# A nanobody against a DUF2147 domain-containing protein from Aurantimonadaceae

Target sequence: MALCLASAGGGALAAEPIVGNWKTENGTTVAFQDCGGAFCARIQTGEFKGREIGRMSGKGNAYTGTVTDPRSNKTYEGSATIAGNALELKGCVAKVFCRSQHWTR

Starting nanobody, numbered sequentially like the target: QVQLQESGGGLVQAGGSLRLSCAASGGTFSTYDMGWFRQAPGKEREFVAASIWSDGSTYYADSVRGRFTISRDNAKNTVYLEMNSLKPEDTAVYYCAAFHSKPLFGRDDPEQIFWGQGTQVTVSS

Predicted complex (target, then binder):
Amino acid sequence: MALCLASAGGGALAAEPIVGNWKTENGTTVAFQDCGGAFCARIQTGEFKGREIGRMSGKGNAYTGTVTDPRSNKTYEGSATIAGNALELKGCVAKVFCRSQHWTR
Amino acid sequence: QVQLQESGGGLVQAGGSLRLSCAASGGTFSTYDMGWFRQAPGKEREFVAASIWSDGSTYYADSVRGRFTISRDNAKNTVYLEMNSLKPEDTAVYYCAAFHSKPLFGRDDPEQIFWGQGTQVTVSS
């Protein structure tokens, strides 16, 4: 765990399953890429191209961090859960009030 | 805007029971996630229980699981917290909270938790 977190997306270790392009519910493409020991989600298509909307840490199928709505600039406590070619992106406030979006690849 | 008013607090002996109510006005709350939080003197507000609108799920803090039950009555715009087997450490001001259940990155207003004014629960030995 710790070695993977320290080296995620770096030289000697394989990329984690979150890395790559995902299609959002809205039809845009978002890429997760290694960003200094974390995984950063950046919009690749559409109105907010180039905007970072998430910053996650973790490995395998479970990640936590922050997500930010590019329209309103609301920031949530974020998580991402992967099941095969599906990713559930969840944003929560007060730990228990959550909103979700489902991404595919 | 949704407005919340708690009631049902009071003084109760340890081992006793209380039922808190939270009435919502200023709109329907049937599409809101509802929750109870509490704040003891000198402590931060903490989560107690939540009722999720979309799938009917309920969640509880570990300290109250098995003793407290959250429920809702959408016809009355009211959410309840039934508290059993009360302990002195349950003493706090209890707050009702509402959060509109919308898709992540929807076009609606900024996320906002609506809070009630709070109701005091005191559990004595």
């Amino acid at each position: 765990m710790a070695l993977c977190l320290a080296s995620a997306g770096g030289g000697a270790l394989a990329a984690e399953p979150i890395v790559g392009n995902w299609k959002t519910e809205n039809g845009t493409t978002v890429a997760f890429q290694d960003c200094g020991g974390a995984f950063c989600a950046r919009i690749q298509t559409g109105e907010f191209k180039g905007r970072e909307i998430g910053r996650m840490s973790g490995k395998g199928n479970a990640y936590t961090g922050t997500v930010t709505d590019p329209r309103s600039n609301k920031t949530y406590e974020g998580s991402a859960t992967i099941a095969g070619n599906a990713l559930e992106l969840k944003g929560c406030v007060a730990k228990v009030f959550c909103r979700s979006q489902h991404w595919t690849r | 805007q949704v407005q919340l008013q708690e009631s049902g607090g009071g003084l109760v002996q340890a081992g006793g029971s209380l039922r808190l109510s939270c009435a919502a006005s200023g709109g329907t709350f049937s599409t809101y996630d509802m929750g109870w939080f509490r704040q003891a003197p000198g402590k931060e507000r903490e989560f107690v229980a939540a009722s999720i609108w979309s799938d009917g799920s309920t969640y509880y803090a570990d300290s109250v699981r098995g003793r407290f039950t959250i429920s809702r009555d959408n016809a009355k715009n009211t959410v309840y917290l039934e508290m059993n087997s009360l302990k002195p450490e349950d003493t706090a001001v209890y707050y009702c909270a509402a959060f509109h259940s919308k898709p992540l990155f929807g076009r609606d207003d900024p996320e906002q938790i609506f809070w009630g004014q709070g109701t005091q629960v005191t559990v004595s030995s």

All structures and binding effects described here were inferred by computation, not observed.

## CDR1 and CDR3 along the target's strands

Carrying p.Asp33Leu and p.Phe105Gln, the first mutant was predicted to bind worse than its parent, the starting nanobody. In the parent, Asp33 of CDR1 rested against target Phe97, while Phe105 of CDR3 lay on target Thr68 and Asp69 and made a backbone hydrogen bond to target Arg71. The mutant could not be placed reliably. Losing the ring was a plausible cost, but the two changes could not be separated, and neither was kept.

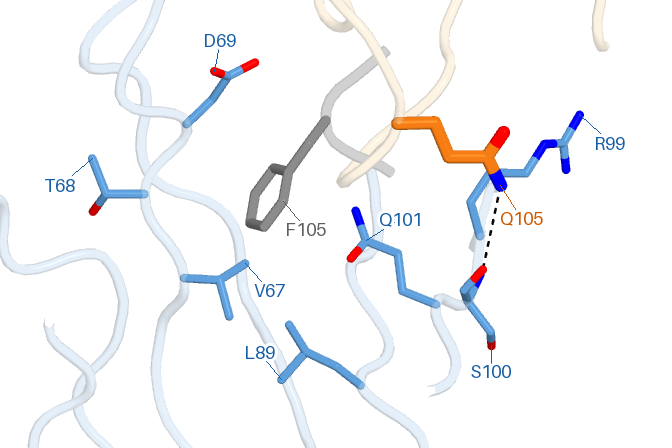
The p.Phe105Gln change near target Thr68 and Asp69, with the old side chain in gray, the new one in orange and target residues in blue. Throughout, dashed lines are the polar contacts of just the one model drawn; some don't hold up in repeat predictions, and the text doesn't count them.

When p.Asp33Lys, p.Lys102Arg and p.Glu111Met were introduced, the prediction was much tighter binding. Lys33 stayed against target Phe97 and added a hydrogen bond to the backbone of target Cys98. In CDR3, Arg102 leaned on target Arg99, which the lysine had only grazed. Glu111 had hardly reached target Lys74, Tyr76 and Arg99, whereas Met111 settled against Tyr76, Cys92, Val93 and Arg99. A flexible, nonpolar side chain probably suited that largely hydrophobic patch better than a carboxylate, although the credit belonged to the set. This mutant became the parent.

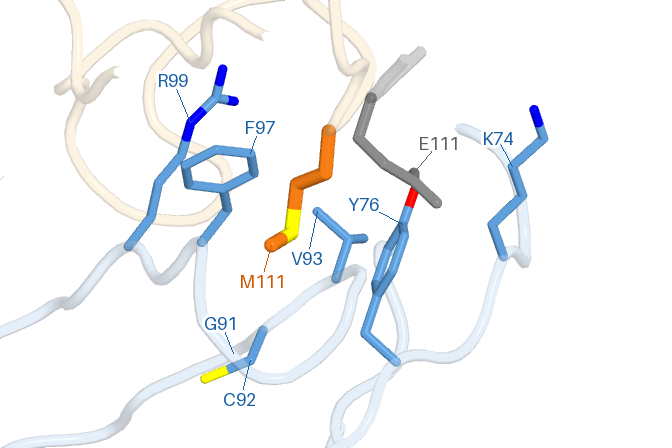
The p.Glu111Met change beside target Tyr76, Cys92, Val93 and Arg99.

## The base and tip of CDR3

Introduced into this parent, p.Gly35Ala, p.Phe99Leu and p.Pro103Leu were a large predicted setback, with no dependable model of the complex. Binder Phe99 had covered target Val93, Phe97, Cys98 and Arg99, a span that leucine might struggle to fill. Gly35 and Pro103 had scarcely met the target, but replacing a glycine or proline can disturb the binder's own shape. The parent stayed.

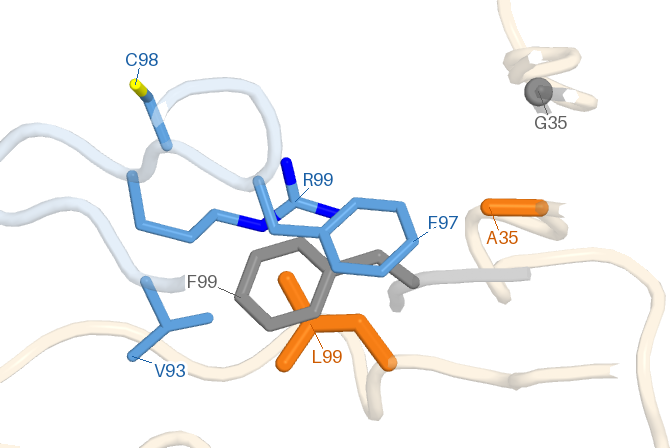
The p.Phe99Leu and p.Gly35Ala changes near target Val93, Phe97, Cys98 and Arg99.

With p.Phe99Gln, p.His100Gln and p.Ile113Leu, the binder was expected to bind far worse than the parent. Gln100 preserved the backbone hydrogen bond to target Arg99, and Leu113 preserved the contacts with target Val93 and Phe97. Gln99 touched target Phe97 and hydrogen-bonded to its backbone, but lost the ring's other three partners. The binder also shifted, bringing its Phe47, Ala50 and Tyr59 into new contacts. A polar bond seemed a poor exchange for broad aromatic packing, and the mutant was dropped.

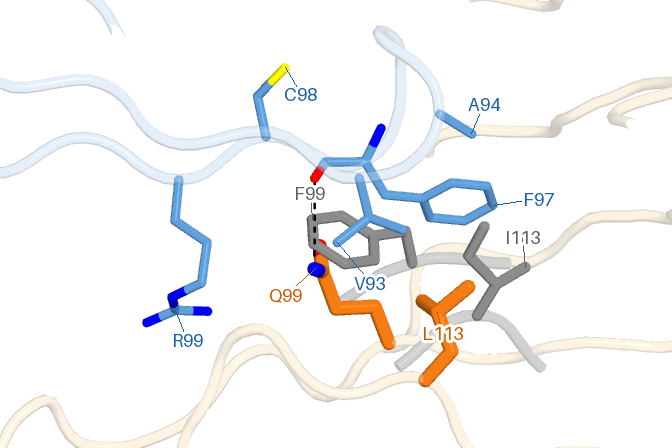
The p.Phe99Gln and p.Ile113Leu changes facing target Val93 and Phe97.

Introducing p.Pro103Leu and p.Phe105Trp gave much looser computed binding. Leu103 remained peripheral. Phe105 had lain across target Val67, Thr68, Asp69 and Tyr76, but Trp105 found no stable contact, and neighbouring Leu104 came off target Lys90 and Gly91. Either the larger ring or the loss of proline's rigidity could have unseated this stretch. Neither change was retained.

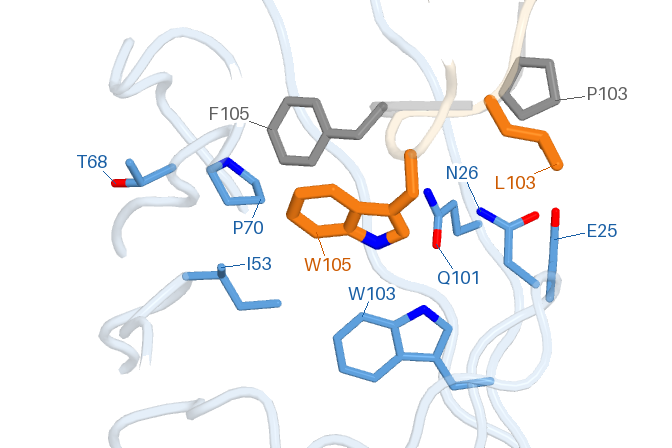
The p.Phe105Trp and p.Pro103Leu changes, with target Glu25, Ile53, Thr68 and Pro70.

The combination of p.Phe99Leu, p.His100Phe and p.Ile113Leu was a severe predicted setback and yielded no trustworthy placement. Binder Phe99 and Ile113 had both pressed on target Val93 and Phe97, so two sides of one hydrophobic cluster were altered at once. His100 had bonded to target Arg99 through its backbone, leaving its side chain's role unclear. The parent was unchanged.

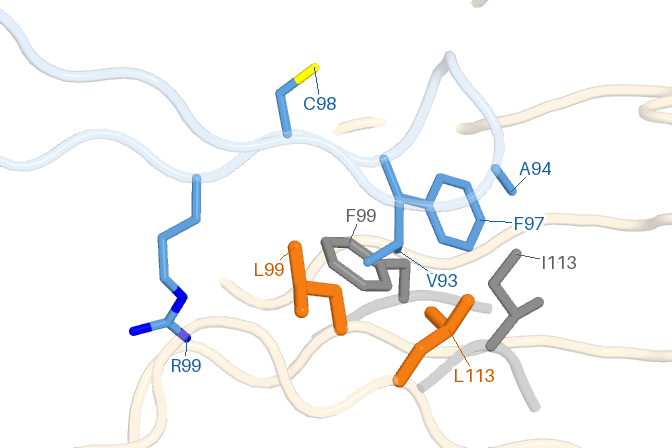
The p.Phe99Leu and p.Ile113Leu changes around target Val93, Phe97 and Arg99.

## Around target Arg99 and Arg71

Carrying p.Arg102Thr and p.Asp109Tyr, the binder was predicted to bind better than the parent. Thr102 hydrogen-bonded to target Arg99, where previously two positive side chains had lain together. Asp109 had only brushed that arginine, while Tyr109 reached target Arg71 and Ser72. Binder Asp108 gained a backbone hydrogen bond to target Arg99, and Phe105 exchanged target Tyr76 for Ile53. Relief of charge repulsion and added packing could both have helped. This became the new parent.

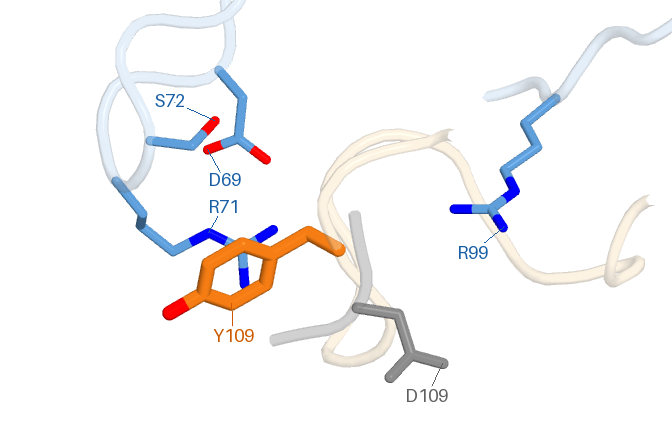
The p.Asp109Tyr change among target Asp69, Arg71, Ser72 and Arg99.

When p.Lys33Asp, p.His100Asp and p.Thr102Arg went in, modelled binding loosened greatly. Asp33 still touched target Phe97 but lacked the lysine's bond to target Cys98. Arg102 gave up the threonine's bond to target Arg99, and binder Asp108 lost both its salt bridge and its backbone bond to that residue. Asp100 simply kept the existing backbone bond. The result fitted a preference for Lys33 and Thr102 without isolating either, and the parent stood.

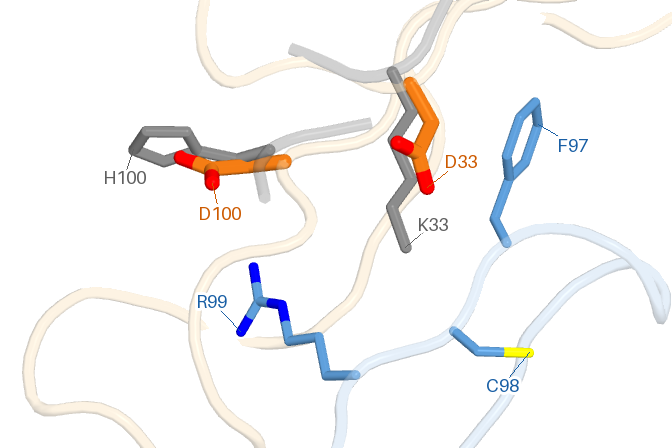
The p.Lys33Asp and p.His100Asp changes beside target Phe97, Cys98 and Arg99.

Together, p.Phe99Tyr and p.Phe105Trp were a major setback for predicted binding. Tyr99 retained all four target partners. Trp105 held target Thr68 and Asp69, traded Ile53 for Val67 and made a backbone bond to Arg71. Elsewhere, binder Leu104 left target Lys90, Tyr109 left target Arg71, and Asp108 lost its salt bridge. The bulkier rings may have strained the loop, though the contacts hardly explained so large a drop. Both were discarded.

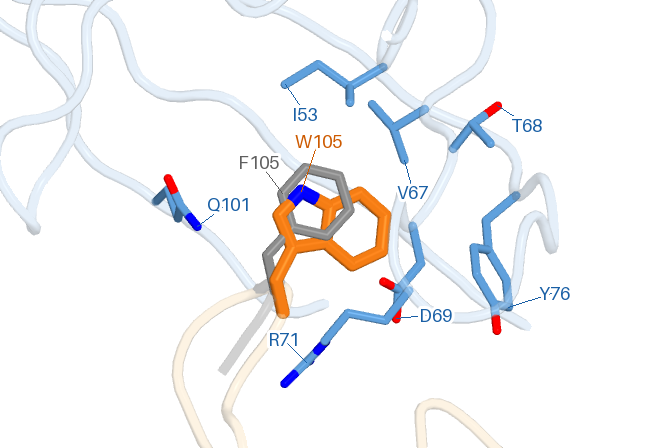
The p.Phe105Trp change near target Ile53, Val67, Thr68, Asp69 and Arg71.

With p.Pro103Asp and p.Phe105Tyr, the binder was computed to bind far worse than the parent. Neither new residue held a lasting contact, so the ring's grip on target Ile53, Thr68 and Asp69 disappeared. Binder Thr102 lost its bond to target Arg99, and Leu104 slipped off target Lys90 and Gly91. As in the earlier mutant altering both positions, the damage spread along the loop, suggesting that its shape mattered. The parent was kept.

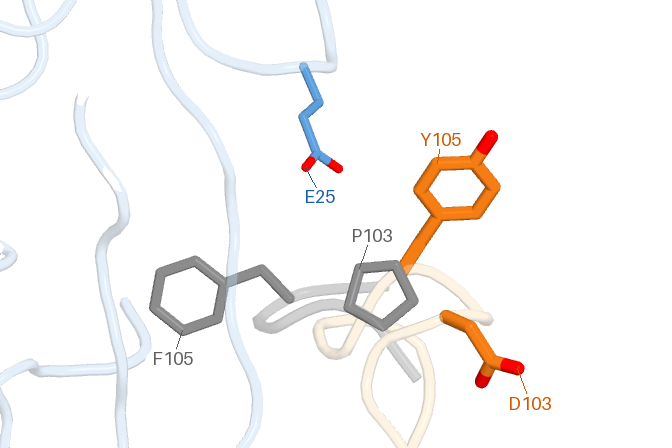
The p.Phe105Tyr and p.Pro103Asp changes near target Glu25, with the old binder laid onto the new pose.

## CDR3 from target Phe97 to the Arg71 loop

Introducing p.Ala97Trp and p.Tyr109Gln led to much looser predicted binding. Binder Trp97 touched target Phe97, as the alanine had, and binder Trp115 joined it. However, Lys33 lost that same ring, framework Phe37 lost target Ala94, and Phe99 lost target Val93, which suggested crowding. Gln109 replaced the contacts with target Arg71 and Ser72 with a backbone bond to Arg99. The mutant was set aside.

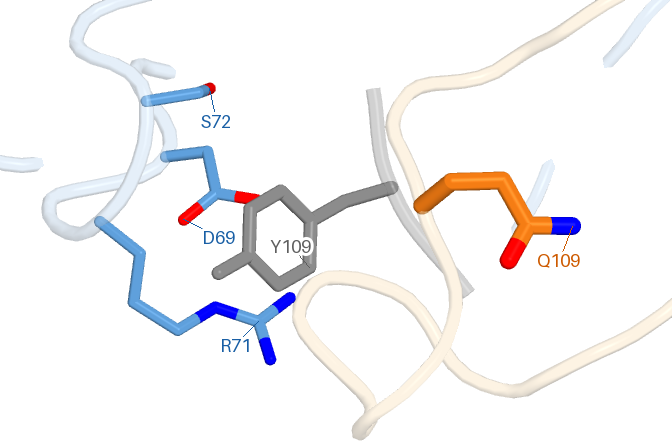
The p.Tyr109Gln change beside target Asp69, Arg71 and Ser72.

In the same parent, p.Phe99Val and p.Met111Leu were a large computed setback. Leu111 reproduced the methionine's contacts with target Tyr76, Gly91, Cys92, Val93 and Arg99, including a backbone bond to Tyr76. Val99 reached only target Phe97, and binder Asp108 again lost its hold on target Arg99. The shrunken side chain at 99 was the likelier culprit, but neither change was carried forward.

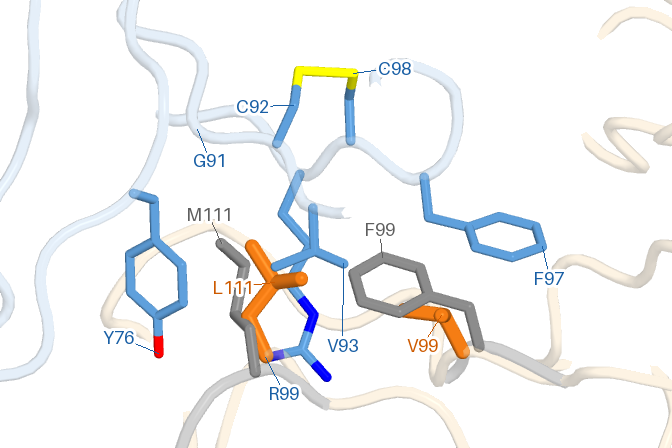
The p.Met111Leu and p.Phe99Val changes against target Tyr76, Val93, Phe97 and Arg99.

Carrying p.Gly106Asp and p.Tyr109Ile, the binder was expected to bind better than the parent. Asp106 lost the glycine's backbone bond to target Arg71 and only skimmed target Arg99. Ile109 left target Arg71 and Ser72 and bonded to Arg99 through its backbone, while binder Asp108 lost its links to that arginine. Phe105 gained target Pro70, and binder Arg107 came against target Arg71 despite their like charges. This mixed exchange did not clearly explain the gain, although an extra negative charge may have suited the arginine-rich surroundings. The mutant became the parent.

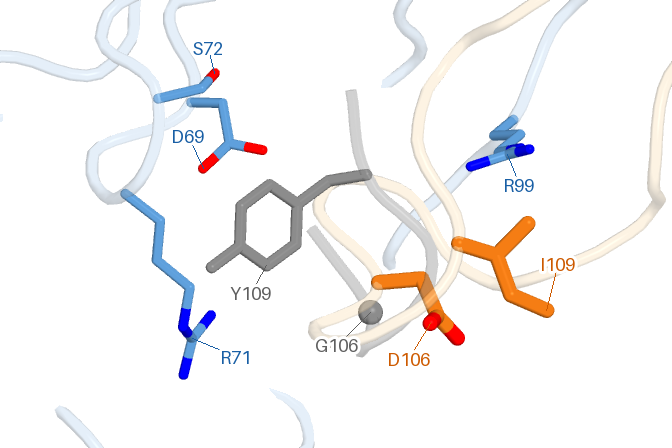
The p.Tyr109Ile and p.Gly106Asp changes near target Arg71, Ser72 and Arg99.

When p.His100Tyr, p.Pro110Tyr and p.Met111Leu were introduced, predicted binding was far looser and the binder's position uncertain. His100 and Pro110 had each made a backbone bond to target Arg99, and Met111 had filled the patch beside target Tyr76. Since leucine had reproduced those contacts before, suspicion fell more on the tyrosines, perhaps through a change in backbone shape. The parent stayed.

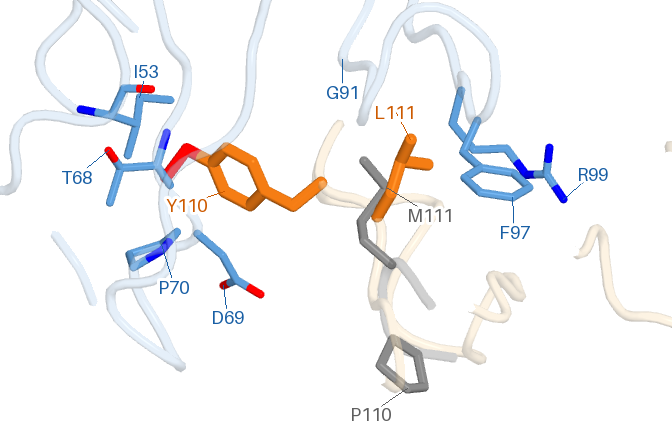
The p.Met111Leu and p.Pro110Tyr changes, with target Asp69, Gly91, Phe97 and Arg99.

Introduced together, p.Leu104Tyr, p.Arg107Gln and p.Ile109Glu were a heavy predicted setback, and no convincing complex emerged. Leu104 had nestled among target Val67, Leu89, Lys90, Gly91, Arg99 and Ser100, with backbone bonds to Ser100 and Gln101. Tyrosine may have been too large for that site. Gln107 removed the like-charge pairing with target Arg71, and Glu109 put a charge where isoleucine's backbone had bonded to target Arg99, but their effects could not be resolved. None was kept.

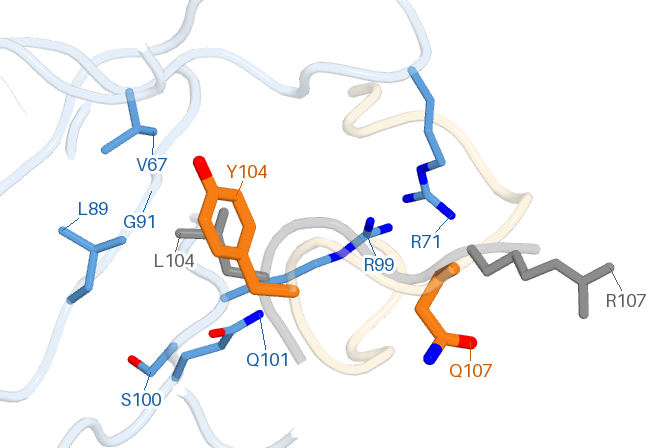
The p.Leu104Tyr and p.Arg107Gln changes near target Val67, Arg71, Leu89 and Ser100.

With p.Asp106Ser and p.Ile109Leu, the binder was predicted to bind worse than the parent. Ser106 had no persistent contact, while Leu109 kept the backbone bond to target Arg99. Binder Thr102 still touched that arginine but lost its hydrogen bond, and Leu104 left target Val67, although Phe105 regained its backbone bond to target Arg71. The aspartate's charge or isoleucine's branching may have steadied the loop, and the parent was retained.

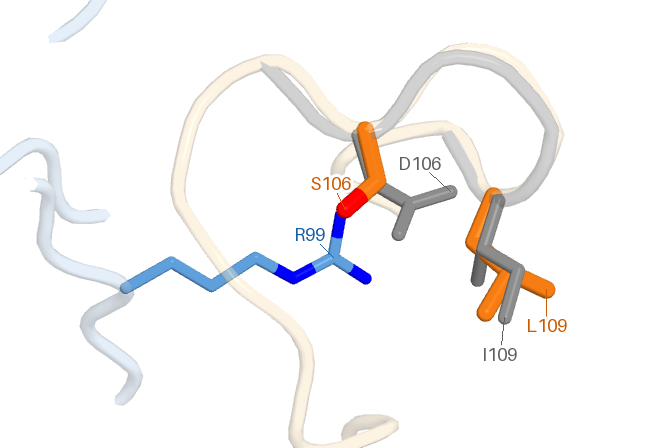
The p.Ile109Leu and p.Asp106Ser changes beside target Arg99.

## The whole interface

The best design carried p.Asp33Lys, p.Lys102Thr, p.Gly106Asp, p.Asp109Ile and p.Glu111Met. It had a confidently modelled interface and was predicted to bind far better than the starting nanobody.

Final sequence: QVQLQESGGGLVQAGGSLRLSCAASGGTFSTYKMGWFRQAPGKEREFVAASIWSDGSTYYADSVRGRFTISRDNAKNTVYLEMNSLKPEDTAVYYCAAFHSTPLFDRDIPMQIFWGQGTQVTVSS

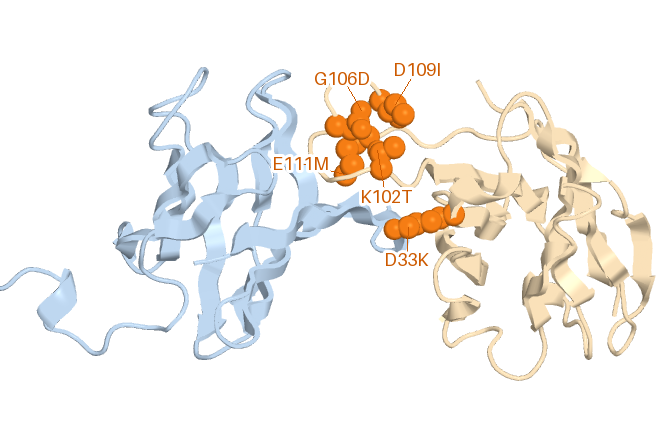
The final complex, with the target in pale blue, the binder in pale orange and side chains that differ from the start as orange spheres.

The predictions favored a hydrophobic cradle for target Val93, Ala94, Val96 and Phe97, built from binder Phe37, Phe47, a small Ala97, Phe99 and Ile113. Beside it, they favored a long Lys33 reaching the backbone of target Cys98 and a nonpolar Met111 against target Tyr76 and Cys92. Further along, Leu104 filled the site by target Leu89 and bonded backbone to backbone with Ser100, while Phe105 covered target Ile53 and Val67 to Pro70. Target Arg99 was the polar hub, met by a small, neutral Thr102 and the backbones of binder His100, Ile109 and Pro110. Asp106 and Ile109 were favored as a pair.

Every mutant that replaced binder Phe99 or Phe105, even with another aromatic, was predicted to bind worse. So were those that added bulk at 97 or 104, or replaced His100, Pro103 or Pro110. Because changes always came in groups, these were warnings about combinations, but the predictions consistently favored keeping that core and tuning charge and packing around it.